Client: The target is a bacterial nucleotidyltransferase domain protein: MPINEEILKIKDIILNSVDCERIYLFGSYAYGTPTADSDYDFYVVLKDDFPEKPIIAMEMINRSLMNFNTRMPIDVLANYKNRFEYRSSQPTIERKINKEGILLYG

The starting nanobody, numbered sequentially, is: QVQLQESGGGLVQAGGSLRLSCKASGITSIIDEFTWYRQAPGKERELVALITILGVKYTVDSVKGRFTISRDNVQNTVYLEMNNLKPEDTAVYYCNADLYDEPPDYWGQGTQVTVSS

Modelled complex:
């Protein structure tokens, strides 16, 4: 699927919100068939020394996205690099993202 | 020690509905992320749906519109409402819980769902 300007703007907002190693696009826009009502789905691989829990990083990103005007909901997941790699070794959402997600940053 | 117990599986005819539950016990913290996976015979375990404590939901395309994930934070329980079931949905369904802070995450033992034609 083509990466649109909206997705690239969201990626830049994420980069300015949290210190991370990688940002992936996943879900319908990465490997599915998106519709006009599909969510944007992002996964943020945080540095292992990021000072907050991943759930707090997600909240920080959501606050930074509050004023970004888009029709579609924006979903953000995050985990530490070592957790992402650990879960990628198992048949988990992280493995699918690592293999089939679109790397937007990193 | 944290334990996850799935329930609500069974045999149902195509077009039918089931509601799966998974309760986390042995912990007082609210689970940060619940995920449903499934494994059909001869296949790898695959993601079905997830839900975070912030209310973020993701459901794979093959079940989108048919399955709905939800959670009850007071009971530390996740649900999967499965509608318009198809024989392809036949699998063992596993619950996974993550607190995001250290390995390992937690897995349930699974509940069998069988959809007959």
């Amino acid at each position: 699927m083509p990466i649109n300007e909206e997705i690239l703007k969201i990626k830049d907002i994420i980069l300015n919100s949290v210190d991370c190693e990688r940002i992936y696009l996943f879900g319908s826009y990465a490997y599915g068939t998106p519709t006009a009502d599909s969510d944007y789905d992002f996964y943020v691989v945080l540095k292992d020394d990021f000072p907050e829990k991943p759930i707090i990083a997600m909240e920080m990103i959501n606050r930074s996205l509050m004023n970004f005007n888009t029709r579609m909901p924006i979903d953000v997941l995050a985990n530490y690099k070592n957790r992402f790699e650990y879960r990628s070794s198992q048949p988990t959402i992280e493995r699918k993202i690592n293999k089939e997600g679109i790397l937007l940053y990193g | 020690q944290v334990q996850l117990q799935e329930s609500g599986g069974g045999l149902v005819q195509a077009g039918g509905s089931l509601r799966l539950s998974c309760k986390a016990s042995g912990i007082t913290s609210i689970i940060d992320e619940f995920t449903w996976y499934r494994q059909a015979p001869g296949k790898e375990r695959e993601l079905v749906a997830l839900i975070t404590i912030l209310g973020v939901k993701y459901t794979v395309d093959s079940v989108k519109g048919r399955f709905t994930i939800s959670r009850d934070n007071v009971q530390n329980t996740v649900y999967l409402e499965m509608n318009n079931l198809k024989p392809e949905d036949t699998a063992v369904y596993y619950c996974n819980a993550d607190l995001y802070d250290e390995p390992p995450d937690y897995w349930g033992q699974g509940t069998q769902v069988t959809v007959s034609s």

Consultant: All structures and effects here are computed predictions, untested by experiment.

Client: What do L54D and P104L do?

Consultant: Binder Leu54 rests against target Ile55 and Glu59, while Pro104 grazes target Arg83 and Tyr86. Predicted affinity decreases sharply, and no reliable binding arrangement emerges. Aspartate may suit that hydrophobic and acidic spot poorly, though either substitution could be responsible.

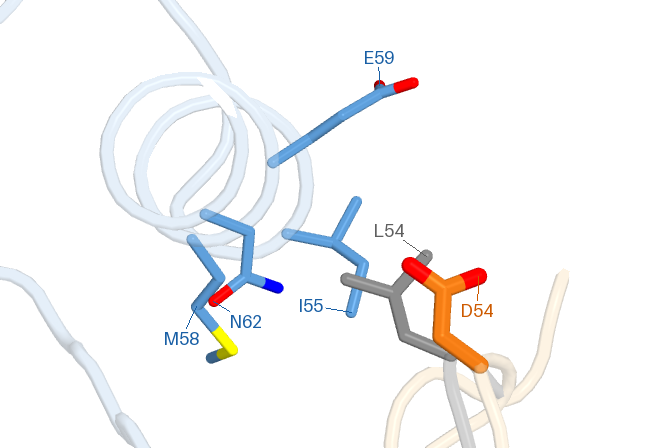
L54D overlaid on the earlier pose near Ile55 and Glu59, with the old side chain gray, the new orange and target residues blue. In every panel, a dashed line is a polar contact in that particular model; the description keeps to bonds found in a majority of the models.

Client: What about V56T, D98E and L99N?

Consultant: Val56 touches target Asp75, Asp98 forms salt bridges with target Arg83 and Arg87, and Leu99's backbone hydrogen-bonds to target Lys53. The modelled interaction gets stronger, making this the working design. Thr56 still touches Asp75, and Asn99 has no stable partner. Glu98 keeps both bridges and adds a hydrogen bond to target Asn79, so its longer reach may help.

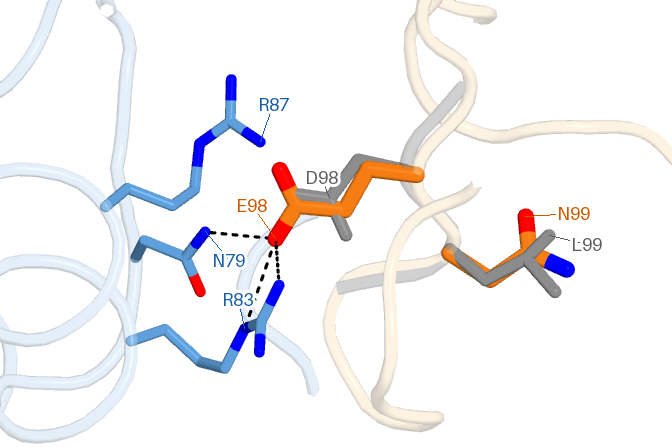
D98E and L99N near target Asn79, Arg83 and Arg87.

Client: And I30N with E33V?

Consultant: Ile30 has no lasting contact, and Glu33 now lies near target Glu94. This candidate is predicted to bind more tightly, so both substitutions stay. Asn30 also lacks a partner, while Val33 brushes target Ile55. Relief of repulsion between the glutamates is a plausible reason.

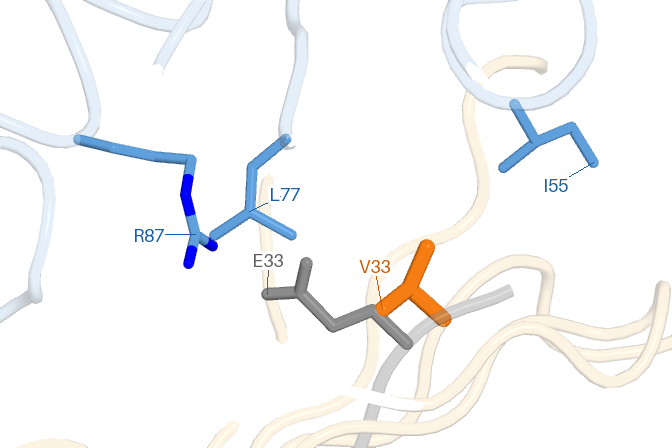
E33V near target Ile55, Leu77 and Arg87.

Client: How do L50A and Y58S fare?

Consultant: Both original residues contact target Leu77, and Tyr58 also covers target Phe26, Asp41 and Asp75. Computed binding goes down. Ser58 hydrogen-bonds to Asp75, but Ala50 loses contact, and the small side chains probably leave this surface underfilled.

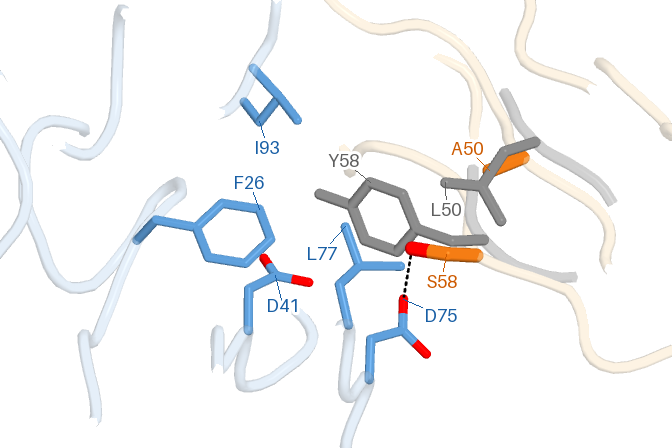
Y58S and L50A near target Phe26, Asp75 and Leu77.

Client: What follows from D32S and I53F?

Consultant: Asp32 pairs with target Lys53, and binder Ile53 skims target Ile55. The candidate is expected to reduce affinity greatly. Both replacements only graze Ile55, so the ring seems to offer nothing in return for the lost salt bridge.

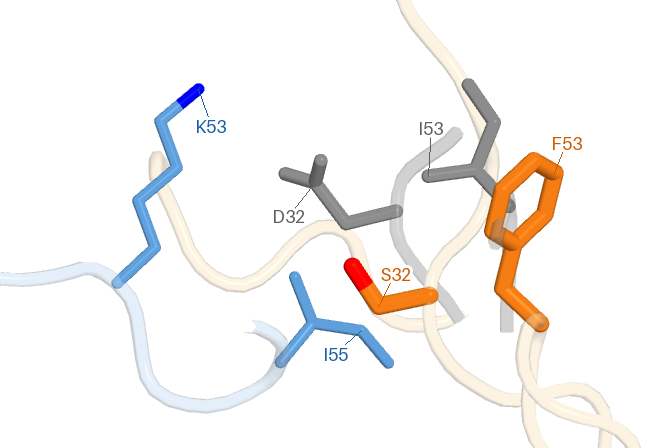
D32S and I53F near target Lys53 and Ile55.

Client: And L50P with E98L?

Consultant: Leu50 sits against target Leu77, while Glu98 engages target Asn79, Arg83 and Arg87. The modelled interaction gets much weaker. Both new residues make only glancing contact. Leucine cannot form salt bridges, and proline may distort the binder's strand.

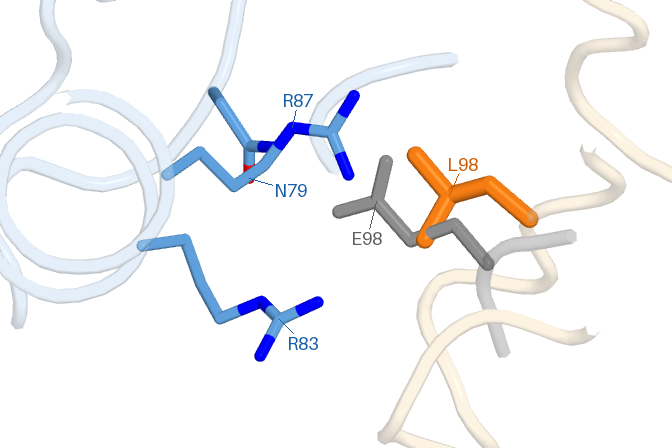
E98L near target Asn79, Arg83 and Arg87.

Client: What happens with Y100D and D101W?

Consultant: Tyr100 lies across target Lys53, Pro54 and Ile55, and Asp101 pairs with that lysine. Computed binding drops steeply. Asp100 loses contact, while Trp101 takes over the patch and reaches target Met58 and Asn79. The relocated ring apparently cannot compensate, with Lys53's bridges to binder Asp101 and Asp32 both gone.

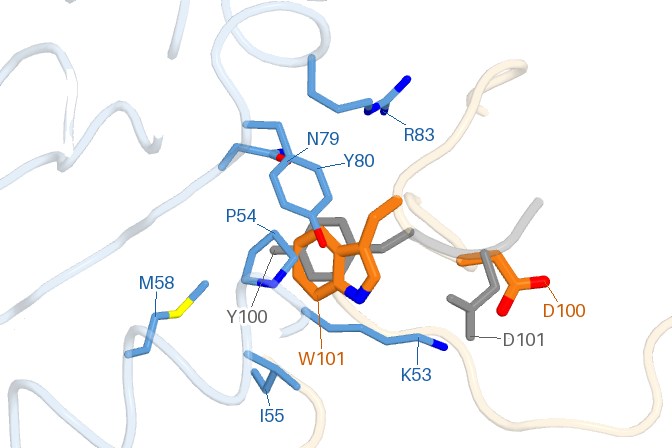
D101W and Y100D, with the earlier binder overlaid on the new pose, near target Lys53, Pro54 and Ile55.

Client: How about I53L and P104E?

Consultant: Ile53 lightly touches target Ile55, and Pro104 leans on target Tyr86. Predicted affinity increases, and this becomes the working design. The replacements only brush those partners, but the backbones of binder Glu102 and Asp105 gain hydrogen bonds to target Arg83 and Tyr86, respectively. Removing proline may let the CDR3 loop settle, although Asp101's salt bridge is lost.

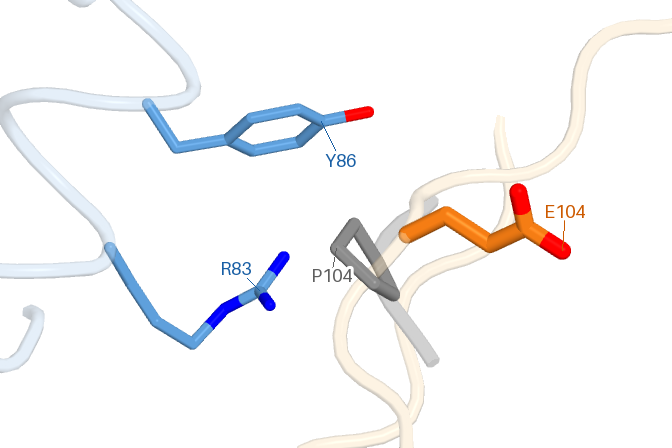
P104E near target Arg83 and Tyr86.

Client: What of Y100W, E104V and D105E?

Consultant: Tyr100 covers target Lys53, Pro54 and Ile55. Glu104 grazes target Tyr86, while Asp105 holds Tyr86 and bridges target Arg83 and Arg87. The candidate is predicted to bind far more weakly. Trp100 trades Lys53 for target Met58, Val104 loses contact, and Glu105 keeps only Arg87. Aspartate's shorter length may matter there.

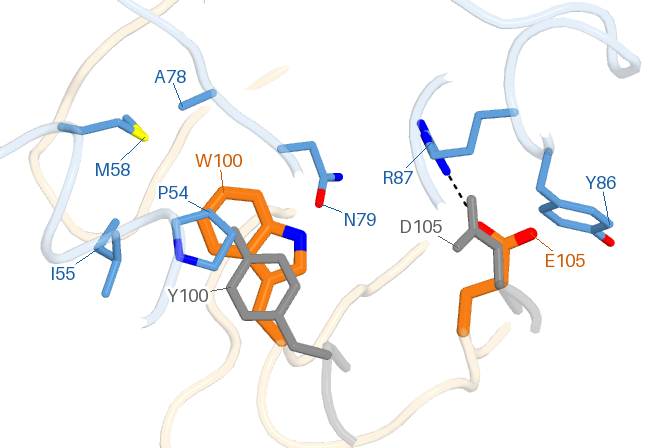
Y100W and D105E near target Ile55, Met58, Tyr86 and Arg87.

Client: And D101Q with D105W?

Consultant: Asp101 now just skims target Lys53, whereas Asp105 engages target Arg83, Tyr86 and Arg87. Predicted affinity falls substantially. Gln101 rests on Lys53, and Trp105 on Arg87 and target Gln90, but packing probably cannot replace the charge pairing.

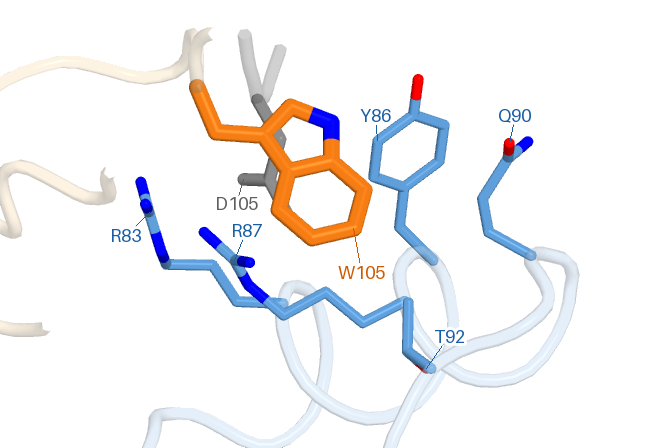
D105W near target Arg83, Arg87 and Gln90.

Client: What do D32R, T52D and T56K bring?

Consultant: Asp32 pairs with target Lys53, Thr52 contacts target Ile55, and Thr56 now hydrogen-bonds to target Glu59. Computed binding goes down heavily, with no dependable placement of the binder. Arginine might repel Lys53, and aspartate may be ill-suited to hydrophobic Ile55.

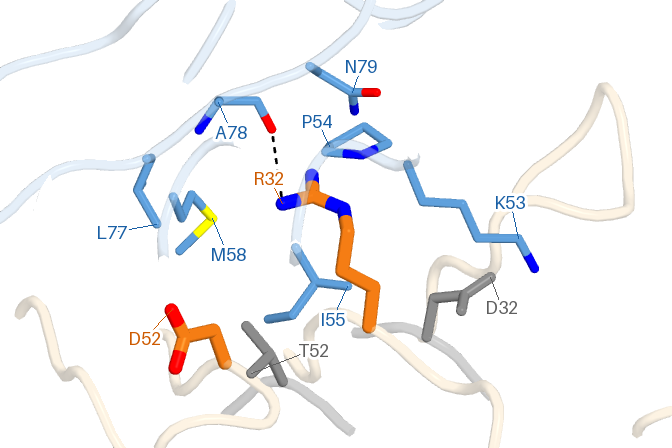
D32R and T52D near target Lys53 and Ile55.

Client: Suppose T56V and E98D restore the starting residues?

Consultant: Thr56 bonds to target Glu59, and Glu98 to target Asn79, Arg83 and Arg87. The reversal is expected to reduce affinity markedly. Val56 touches target Asp75, and Asp98 keeps both salt bridges, but the Glu59 and Asn79 hydrogen bonds disappear. That suggests charge alone is not enough, without separating the two positions.

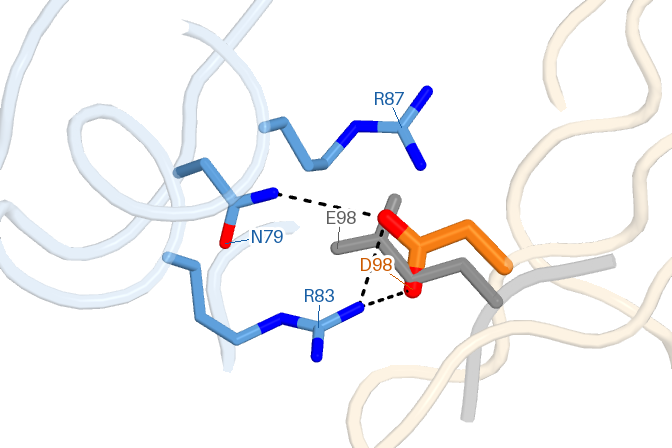
E98D near target Asn79, Arg83 and Arg87.

Client: What about D32S and E98M?

Consultant: Asp32 bridges to target Lys53, and Glu98 to target Arg83 and Arg87. The modelled interaction weakens greatly. Ser32 has no steady partner, and Met98 merely lies against Arg87. Methionine offers length without charge, so the missing salt bridges are the likely cost.

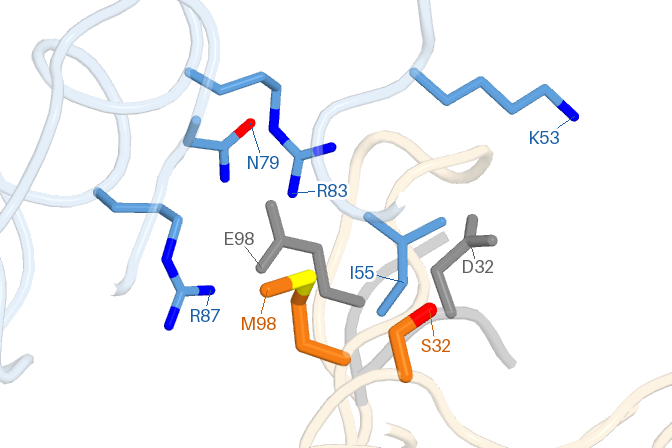
E98M and D32S near target Lys53, Arg83 and Arg87.

Client: And L50V with N96Q?

Consultant: Leu50 contacts target Leu77, and Asn96 hydrogen-bonds to target Arg87. This candidate is predicted to bind more weakly. Val50 only brushes Leu77 and target Ile93, and Gln96 loses the hydrogen bond. Side-chain length may matter at either site.

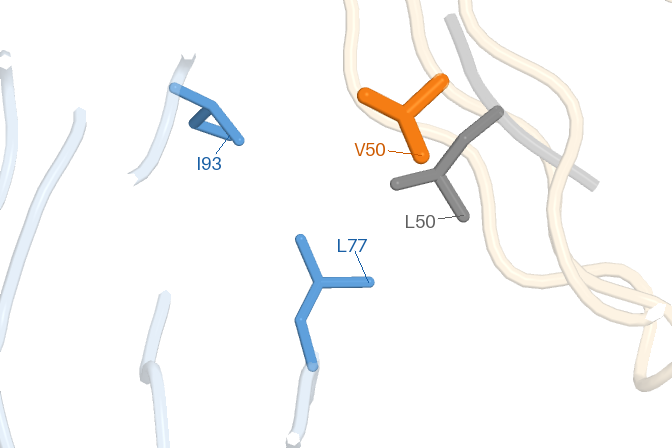
L50V near target Leu77 and Ile93.

Client: How do L54F and Y100W compare?

Consultant: Both original residues touch target Ile55, with Tyr100 also covering target Lys53 and Pro54. Predicted affinity decreases considerably. Both new rings retain Ile55, but Trp100 lets go of Lys53, and binder Asp105 loses its backbone bond to target Tyr86. These modest changes do not fully explain the drop.

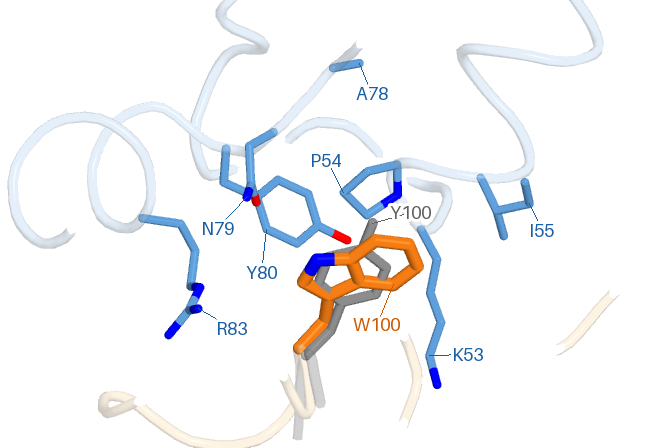
Y100W near target Lys53, Pro54 and Ile55.

Client: What happens with L50K and Y100R?

Consultant: Leu50 meets target Leu77, and Tyr100 meets target Lys53, Pro54 and Ile55. Computed binding falls a long way. Lys50 keeps Leu77 but approaches target Arg87, while Arg100 exchanges Ile55 for target Tyr80 and stays beside Lys53. Positive charges probably sit badly among these basic neighbors.

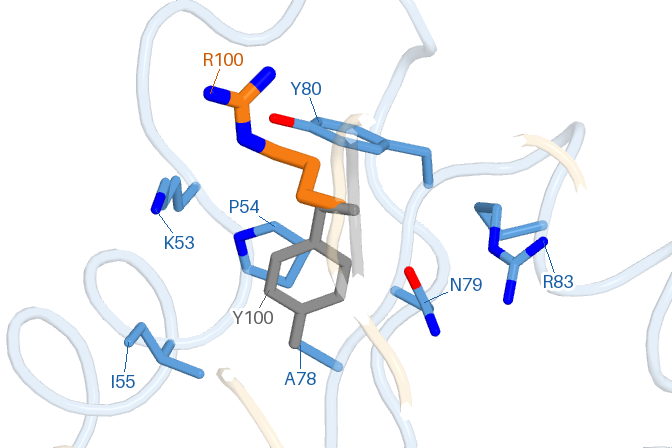
Y100R near target Lys53, Ile55 and Tyr80.

Client: And N96W, E104Y and D105W?

Consultant: Asn96 bonds to target Arg87, Glu104 skims target Tyr86, and Asp105 holds both plus target Arg83. The modelled interaction gets weaker. Trp96 lies on Arg87, Trp105 on Tyr86 and target Gln90, and Tyr104 finds no stable contact. The rings may recover only part of what the polar bonds supplied.

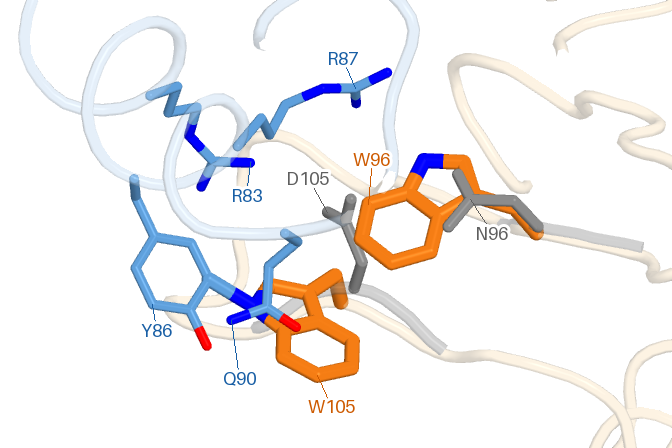
D105W and N96W near target Tyr86, Arg87 and Gln90.

Client: What about N99L, Y100F and D105E?

Consultant: Asn99 has no steady partner, Tyr100 covers target Lys53, Pro54 and Ile55, and Asp105 engages target Arg83, Tyr86 and Arg87. These substitutions are expected to reduce affinity. Leu99 grazes Arg83, and Phe100 trades Lys53 for target Met58 and Asn79. Glu105 again keeps only Arg87, which may contribute.

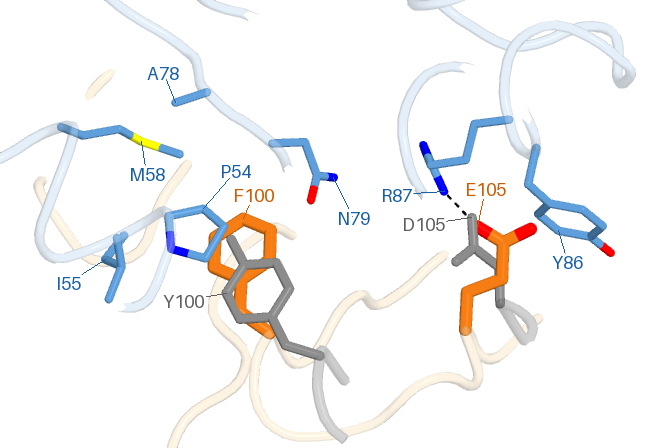
Y100F and D105E near target Met58, Asn79 and Arg87.

Client: How do Y58D, D101E and P103E fare?

Consultant: Tyr58 spans target Phe26, Asp41, Asp75 and Leu77. Asp101 brushes target Lys53, and Pro103's backbone bonds to target Arg83. The candidate is predicted to bind much more weakly. Both glutamates preserve those contacts, but Asp58 sits among target Asp39, Asp41 and Asp75, probably adding repulsion to the loss of the ring.

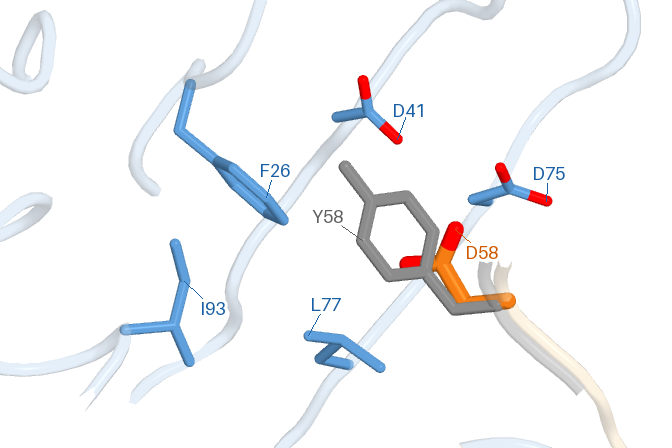
Y58D near target Phe26, Asp41, Asp75 and Leu77.

Client: Which design comes out best?

Consultant: The working design carrying I30N, E33V, I53L, V56T, D98E, L99N and P104E has a confidently modelled interface and is predicted to bind far more tightly than the start: QVQLQESGGGLVQAGGSLRLSCKASGITSNIDVFTWYRQAPGKERELVALITLLGTKYTVDSVKGRFTISRDNVQNTVYLEMNNLKPEDTAVYYCNAENYDEPEDYWGQGTQVTVSS

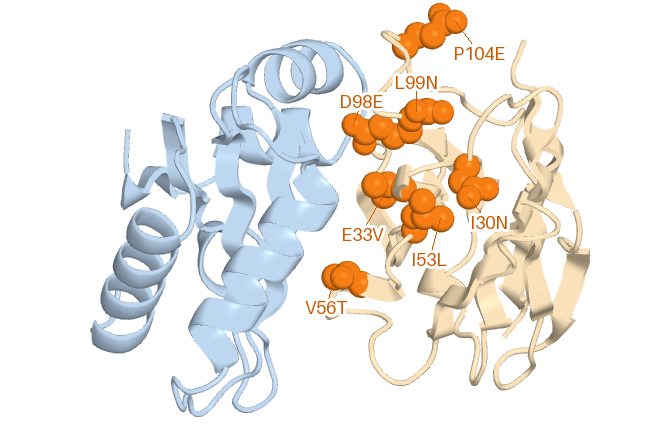
The final complex, with the target pale blue, the binder pale orange and substituted side chains as orange spheres.

Client: What does this target want from a binder?

Consultant: Substitutions came in groups, so individual roles are inferred. The predictions favor acids facing the target's basic residues: Glu98 and Asp105 at Arg83 and Arg87, and Asp32 at Lys53. They also favor hydrogen bonds from binder Asn96 to target Arg87 and from Thr56 to target Glu59.

For packing, they favor binder Tyr58 over target Phe26 and Leu77, Leu50 against Leu77, and Tyr100 and Leu54 against target Ile55. Binder framework residues Tyr37, Arg45, Leu47 and Trp107, never varied, cover target Pro91, Thr92 and Ile93.

The predictions argue against shrinking the packing residues, replacing the acids at 98 and 105 even with each other's type, or putting tryptophan at 100. They also disfavor like charges: acids at binder positions 33, 54 and 58, or positive side chains at 32, 50 and 100.